# A nanobody against the molybdopterin synthase sulfur carrier subunit

The starting design is a nanobody that lies across helices of the molybdopterin synthase sulfur carrier subunit from an Actinomycetes bacterium. All structures and binding outcomes here are computed, and none has been checked by experiment.

Target sequence: MQQVQVHLFAGARATSSDVIEVSPGTLTSVLEQCIAKYPSLSQAIPQCAYLVNGLTCGDMEQEISAGSRVDVLPRFAGGA

Starting binder: EVQLVESGGGLVQPGGSLRLSCAASDYISRFFLIGWYRQAPGKGREFVAAILKRGTLVYADSVKGRFTISRDNSKNTVYLQMNSLRAEDTAVYYCAAFKPSSPGSSYWGQGTQVTVSS

Numbering runs sequentially along each chain. The binder's Phe32, in CDR1, nestles among target Thr28, Leu31, Glu32, Ile35, Pro46 and Met60, while CDR2 gathers around target Glu32. Binder Leu33, Tyr37, Phe47, Val58 and Trp108 together cover target Pro39, Ser42 and Gln43, and CDR3 reaches target Pro46, Gln47 and Met60.

## 1. R54N+G104D

Benchmarked against the starting design, R54N+G104D ranks lower for predicted binding and has no reliable pose. Binder Arg54, in CDR2, forms a salt bridge with target Glu32 that asparagine cannot make. Its loss may matter, as may placing an acid at CDR3 Gly104, which only grazes the target.

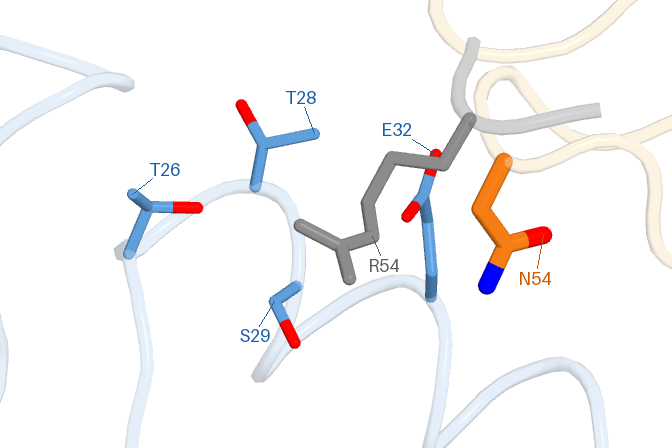
R54N beside target Ser29 and Glu32, with the old side chain gray, the new one orange and target residues blue. Each close-up shows one of several predicted models, with close polar atoms joined by dashes; a bond that most other predictions lack is treated as absent in the text.

## 2. P100A+S101G

The binder is modified through P100A+S101G, and its predicted affinity rises sharply. In CDR3, Ala100 keeps proline's contact with target Met60 and adds Pro46. Gly101 brushes the target where serine had no steady contact, though binder Lys53 leaves target Thr28. A more flexible loop may settle closer, but the mutations' effects cannot be separated. This becomes the current lead.

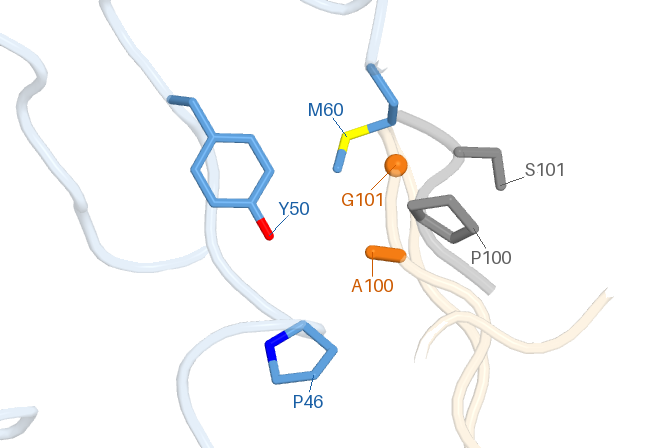
P100A+S101G with target Pro46, Tyr50 and Met60.

## 3. V58A+S106L

The expected effect of V58A+S106L on affinity is strongly detrimental, and no dependable pose emerges. Binder Val58, in CDR2, rests on target Pro39, which alanine may be too short to cover. Leucine also adds bulk in CDR3, where Ser106 skims target Gln47.

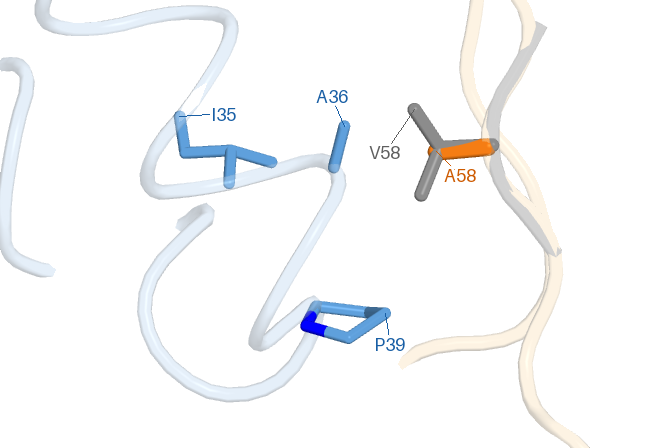
V58A laid onto the earlier pose, with target Ile35, Ala36 and Pro39.

## 4. R54S+G104T

Adding R54S+G104T should make binding tighter. Binder Ser54 gives up arginine's packing but keeps the backbone hydrogen bond to target Glu32 and adds another through its hydroxyl, a good partner for a carboxylate. Binder Thr104 replaces glycine's glancing contact with packing against target Gln47 and Arg75, plus a hydrogen bond to the latter. Binder Phe98 also gains contact with Gln47. Both mutations join the current lead.

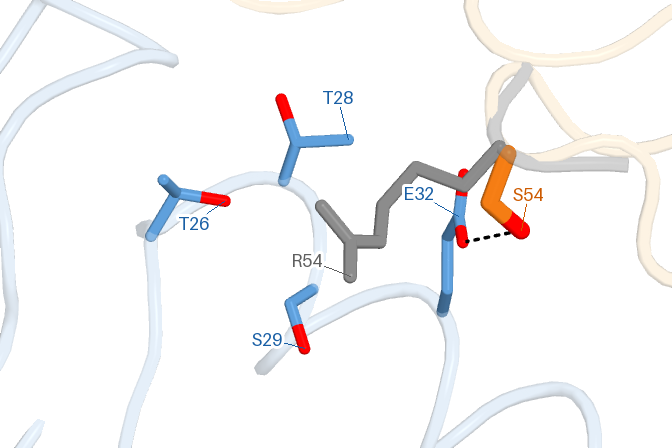
R54S with target Thr26, Thr28, Ser29 and Glu32.

## 5. F32N+S54R+V58M

Against the current lead, F32N+S54R+V58M ranks far lower for predicted binding, and its placement is uncertain. Small, polar asparagine seems a poor substitute for binder Phe32 on a largely hydrophobic patch. However, the binder also loses the Ser54 hydroxyl and changes Val58, which lies against target Ile35 and Pro39.

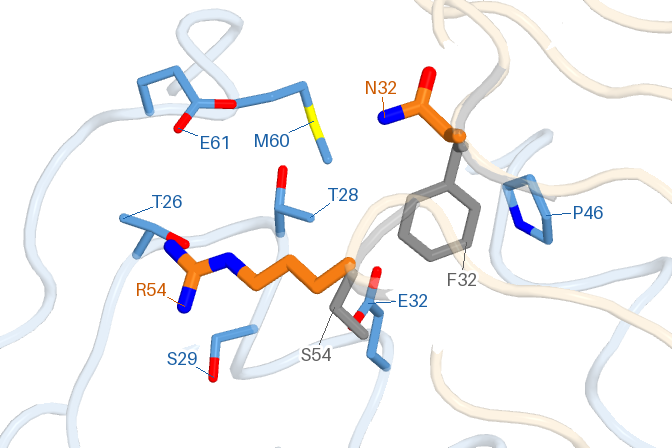
F32N+S54R laid onto the earlier pose, with target Thr28, Glu32, Pro46 and Met60.

## 6. I28T+S102Y+T104P

With I28T+S102Y+T104P, modelled affinity holds about steady, and the lead is unchanged. Binder position 28, in CDR1, makes no lasting contact either way. Tyr102 leans on target Arg75 more than serine did, while Pro104 keeps threonine's packing without its hydrogen bond. Binder Phe32 loses target Met60 and Phe98 loses target Gln47, so gains and losses may cancel.

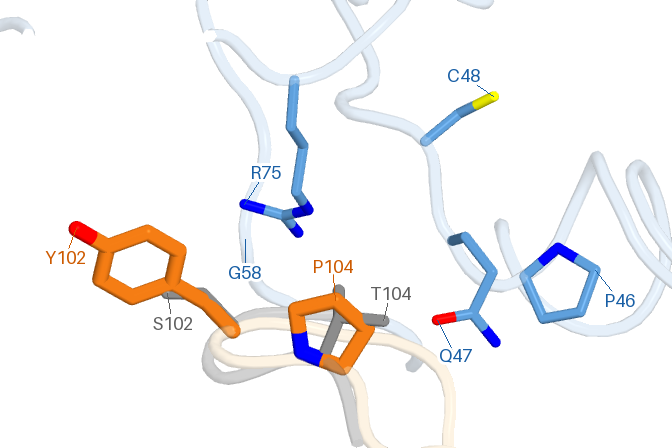
S102Y+T104P with target Gln47, Gly58 and Arg75.

## 7. S54I+F98V+S106D

For S54I+F98V+S106D, the predicted effect on affinity is severely detrimental, with no trustworthy pose. Isoleucine lacks the hydroxyl that binder Ser54 offers target Glu32. Valine probably cannot span target Gln43, Pro46 and Gln47 as CDR3 Phe98 does, and Asp106 adds charge nearby. Any of these could contribute.

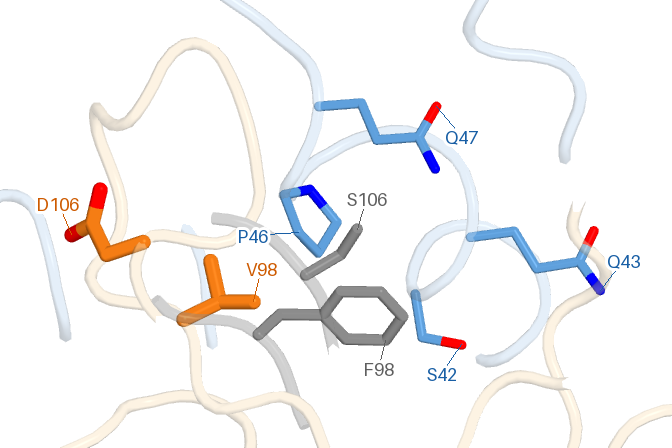
F98V+S106D with target Gln43, Pro46 and Gln47.

## 8. F98M+S102V

Introducing F98M+S102V should leave binding much the same, and the current lead stays. Binder Met98 retains target Gln43 and Pro46 but loses Gln47, while Val102, like serine, only brushes target Gly58 and Arg75. A long nonpolar side chain apparently can replace the ring at position 98.

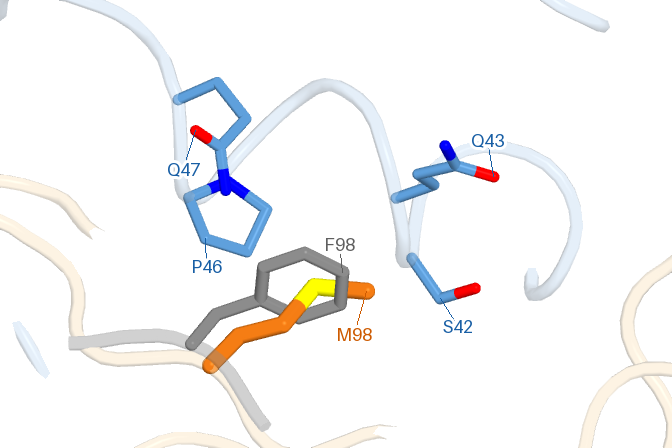
F98M with target Ser42, Gln43, Pro46 and Gln47.

## 9. S54Y+G101T

Compared with the current lead, S54Y+G101T ranks far lower for computed binding. Binder Tyr54 trades serine's side-chain bond to target Glu32 for wider packing and hydrogen bonds to target Thr26 and Glu61. Thr101 meets target Tyr50, Gly58 and Met60 but lacks the backbone bond that Gly101 now makes to target Arg75. Binder Ala100 and Thr104 lose target Pro46 and Gln47 respectively, suggesting that the new contacts come at the price of displacing CDR3.

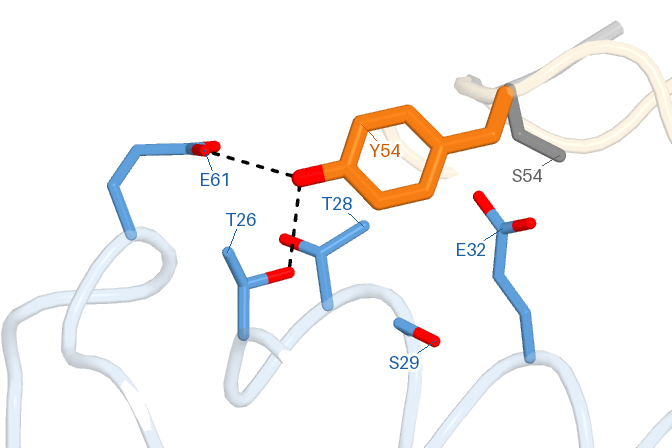
S54Y with target Thr26, Glu32 and Glu61.

## 10. A100V+S102G+T104G

When the binder takes on A100V+S102G+T104G, predicted affinity hardly moves, and the lead is retained. Val100 packs as alanine does, but Gly104 forfeits threonine's contacts, and binder Phe32 and Phe98 lose some packing. A backbone bond from binder Gly101 to target Pro46, together with Pro103 settling on target Arg75, may compensate.

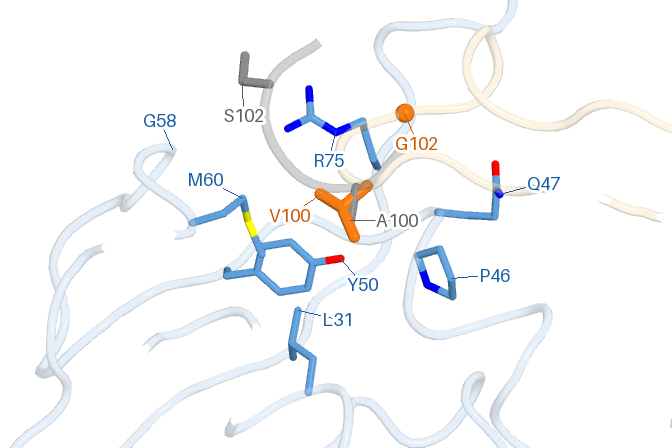
A100V+S102G with target Pro46, Gln47, Met60 and Arg75.

## 11. L52K+S54D+F98H

The computed effect of L52K+S54D+F98H on affinity is highly unfavorable, and the pose is unresolved. Binder Leu52 and Ser54 both touch target Glu32. Aspartate may repel that acid, whatever attraction lysine offers, and histidine makes binder position 98 more polar where it covered target Pro46.

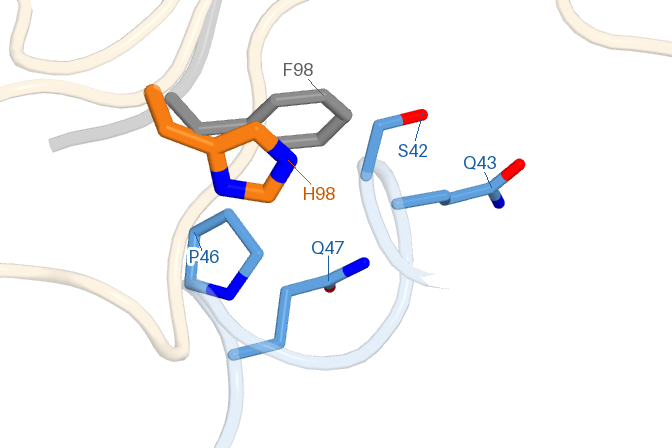
F98H laid onto the earlier pose, with target Gln43, Pro46 and Gln47.

## 12. L52T+S54H

Adding L52T+S54H should make binding weaker. Both new CDR2 side chains touch and hydrogen-bond to target Glu32, so local contacts do not explain the decline. The cost may lie farther away, where binder Phe32 loses target Met60 and Thr104 loses target Gln47.

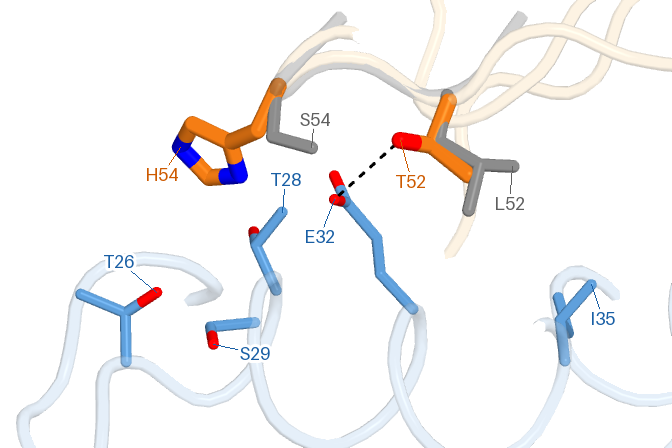
L52T+S54H with target Thr28, Glu32 and Ile35.

## 13. L33A+L52A+K99L

Set beside the current lead, L33A+L52A+K99L ranks far lower for predicted binding and cannot be placed reliably. Binder Leu33 and Leu52 rest against target Ser42 and Glu32 respectively, and shortening both plausibly leaves gaps. CDR3 Lys99 scarcely reaches target Pro46, though its replacement may also count.

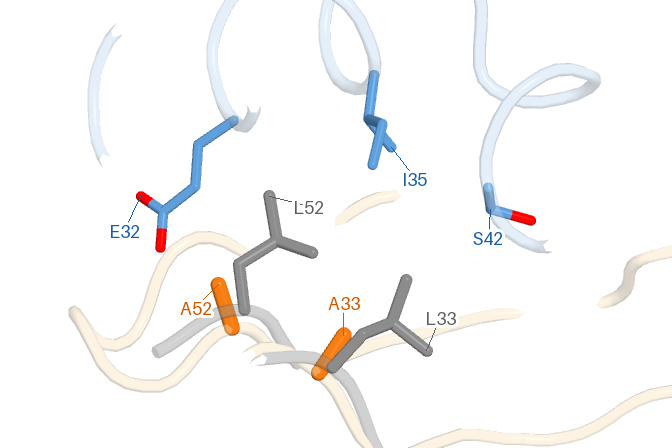
L33A+L52A laid onto the earlier pose, with target Glu32, Ile35 and Ser42.

## 14. A100M+G101N

CDR3 is altered through A100M+G101N, and expected affinity falls. Met100 extends alanine's reach to target Tyr50, while Asn101 bonds to the backbone of target Gly58 in place of glycine's bond to Arg75. Binder Phe32, Phe98 and Thr104 all lose some packing, again suggesting that this part of the loop has little spare room.

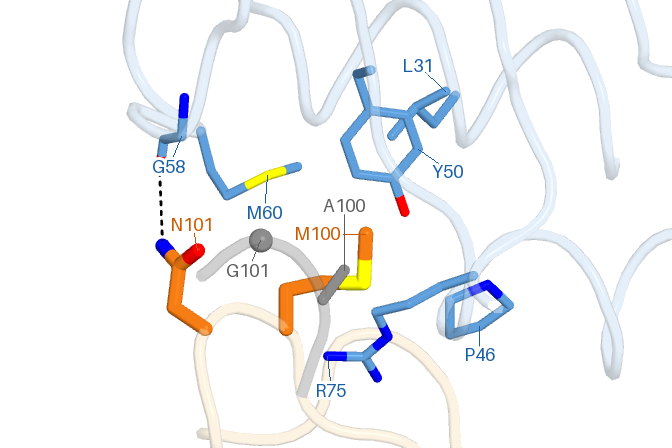
A100M+G101N with target Tyr50, Gly58, Met60 and Arg75.

## 15. L52Y+S54Y+T104S

The effect of L52Y+S54Y+T104S on affinity is predicted to be very damaging, and no convincing pose is found. Two tyrosines may crowd the space around target Glu32 that leucine and serine occupy. Binder Ser104 also offers less surface than threonine to target Gln47 and Arg75.

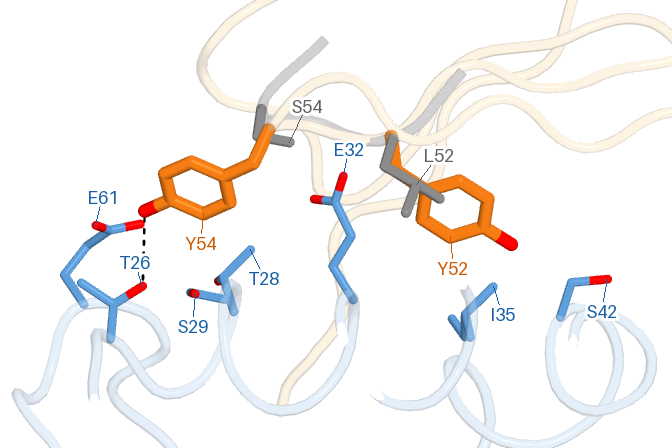
L52Y+S54Y with target Thr28, Glu32 and Ile35.

## 16. L52F+Y59F+S106K

Introducing L52F+Y59F+S106K should make binding much weaker. Binder Phe52 adds contact with target Ile35, Lys106 hydrogen-bonds to target Gln47, and position 59 stays at the margin. Yet binder Lys53 loses its backbone bond to target Glu32, Leu33 shifts from target Ser42 to Ile35, and Phe32 leaves target Met60. The added bulk may disturb the overall fit, despite some new CDR3 contacts.

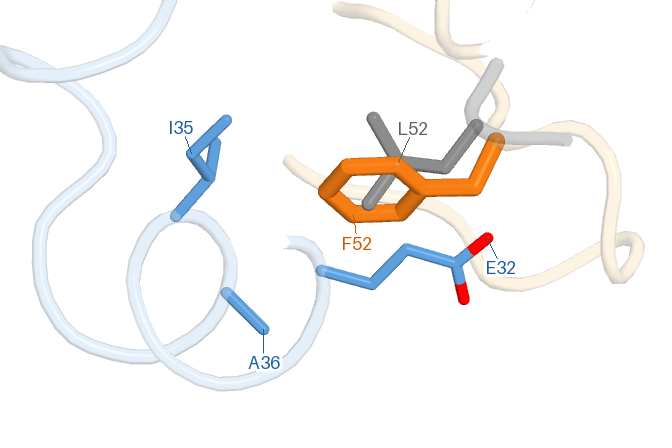
L52F with target Glu32, Ile35 and Ala36.

## 17. K99V+S102Y+P103D

Benchmarked against the current lead, K99V+S102Y+P103D ranks higher for predicted binding. Where serine only grazed the surface, binder Tyr102 lies against target Gly58 and Asp59 and forms a backbone-to-backbone hydrogen bond with Gly58. Val99 remains marginal, Asp103 has no steady contact, and Phe98 loses target Gln47. Tyr102 sat differently in trial 6, so its neighbors may help position it. All three mutations are kept.

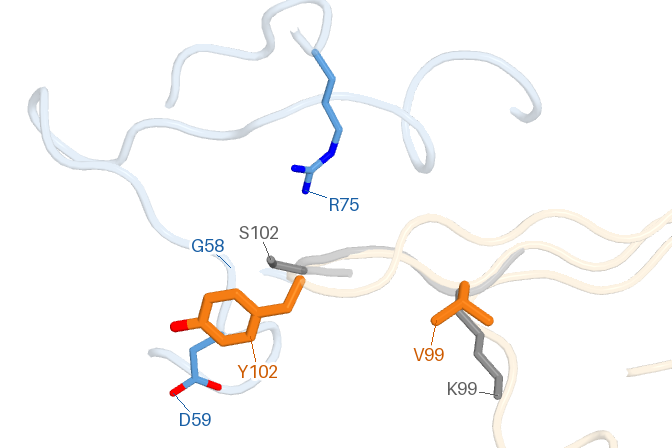
K99V+S102Y with target Gly58, Asp59 and Arg75.

## What the target asks of a binder

The best design comes from trial 17 and carries R54S+K99V+P100A+S101G+S102Y+P103D+G104T. Its predicted binding is far better than the starting design's, and its interface is modelled with confidence.

Final binder: EVQLVESGGGLVQPGGSLRLSCAASDYISRFFLIGWYRQAPGKGREFVAAILKSGTLVYADSVKGRFTISRDNSKNTVYLQMNSLRAEDTAVYYCAAFVAGYDTSSYWGQGTQVTVSS

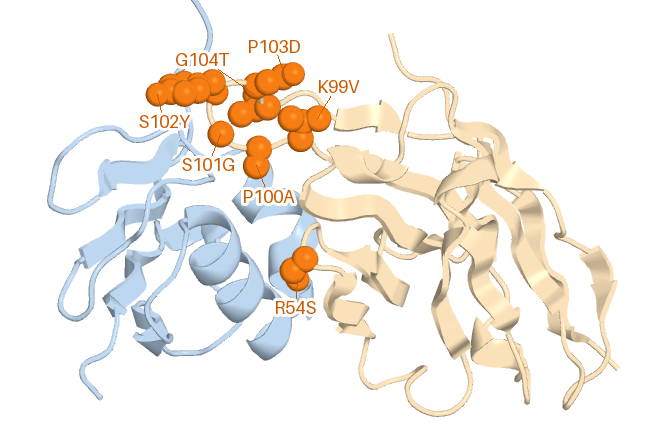
The whole final complex, with the target pale blue, the binder pale orange and side chains that differ from the start as orange spheres.

The predictions favor keeping binder Phe32 on the hydrophobic patch, with Leu33, Leu52 and Val58 against the helices, although each was changed only alongside other residues. Framework Tyr37, Phe47 and Trp108 contribute contacts but were never varied. Binder position 98 suits a large nonpolar side chain, phenylalanine or methionine. Target Glu32 is well served by backbone bonds from binder positions 53 and 54 and a small hydroxyl at 54.

In CDR3, the predictions favor alanine or valine at 100, glycine at 101, and a tyrosine at 102 that reaches target Gly58 and Asp59. Binder Thr104 fits against target Gln47 and Arg75 but appears replaceable. They disfavor combinations that shrink the hydrophobic anchors, put rings at binder positions 52 or 54, or enlarge 101. Extra contacts seem to be worth little when they unseat the existing ones.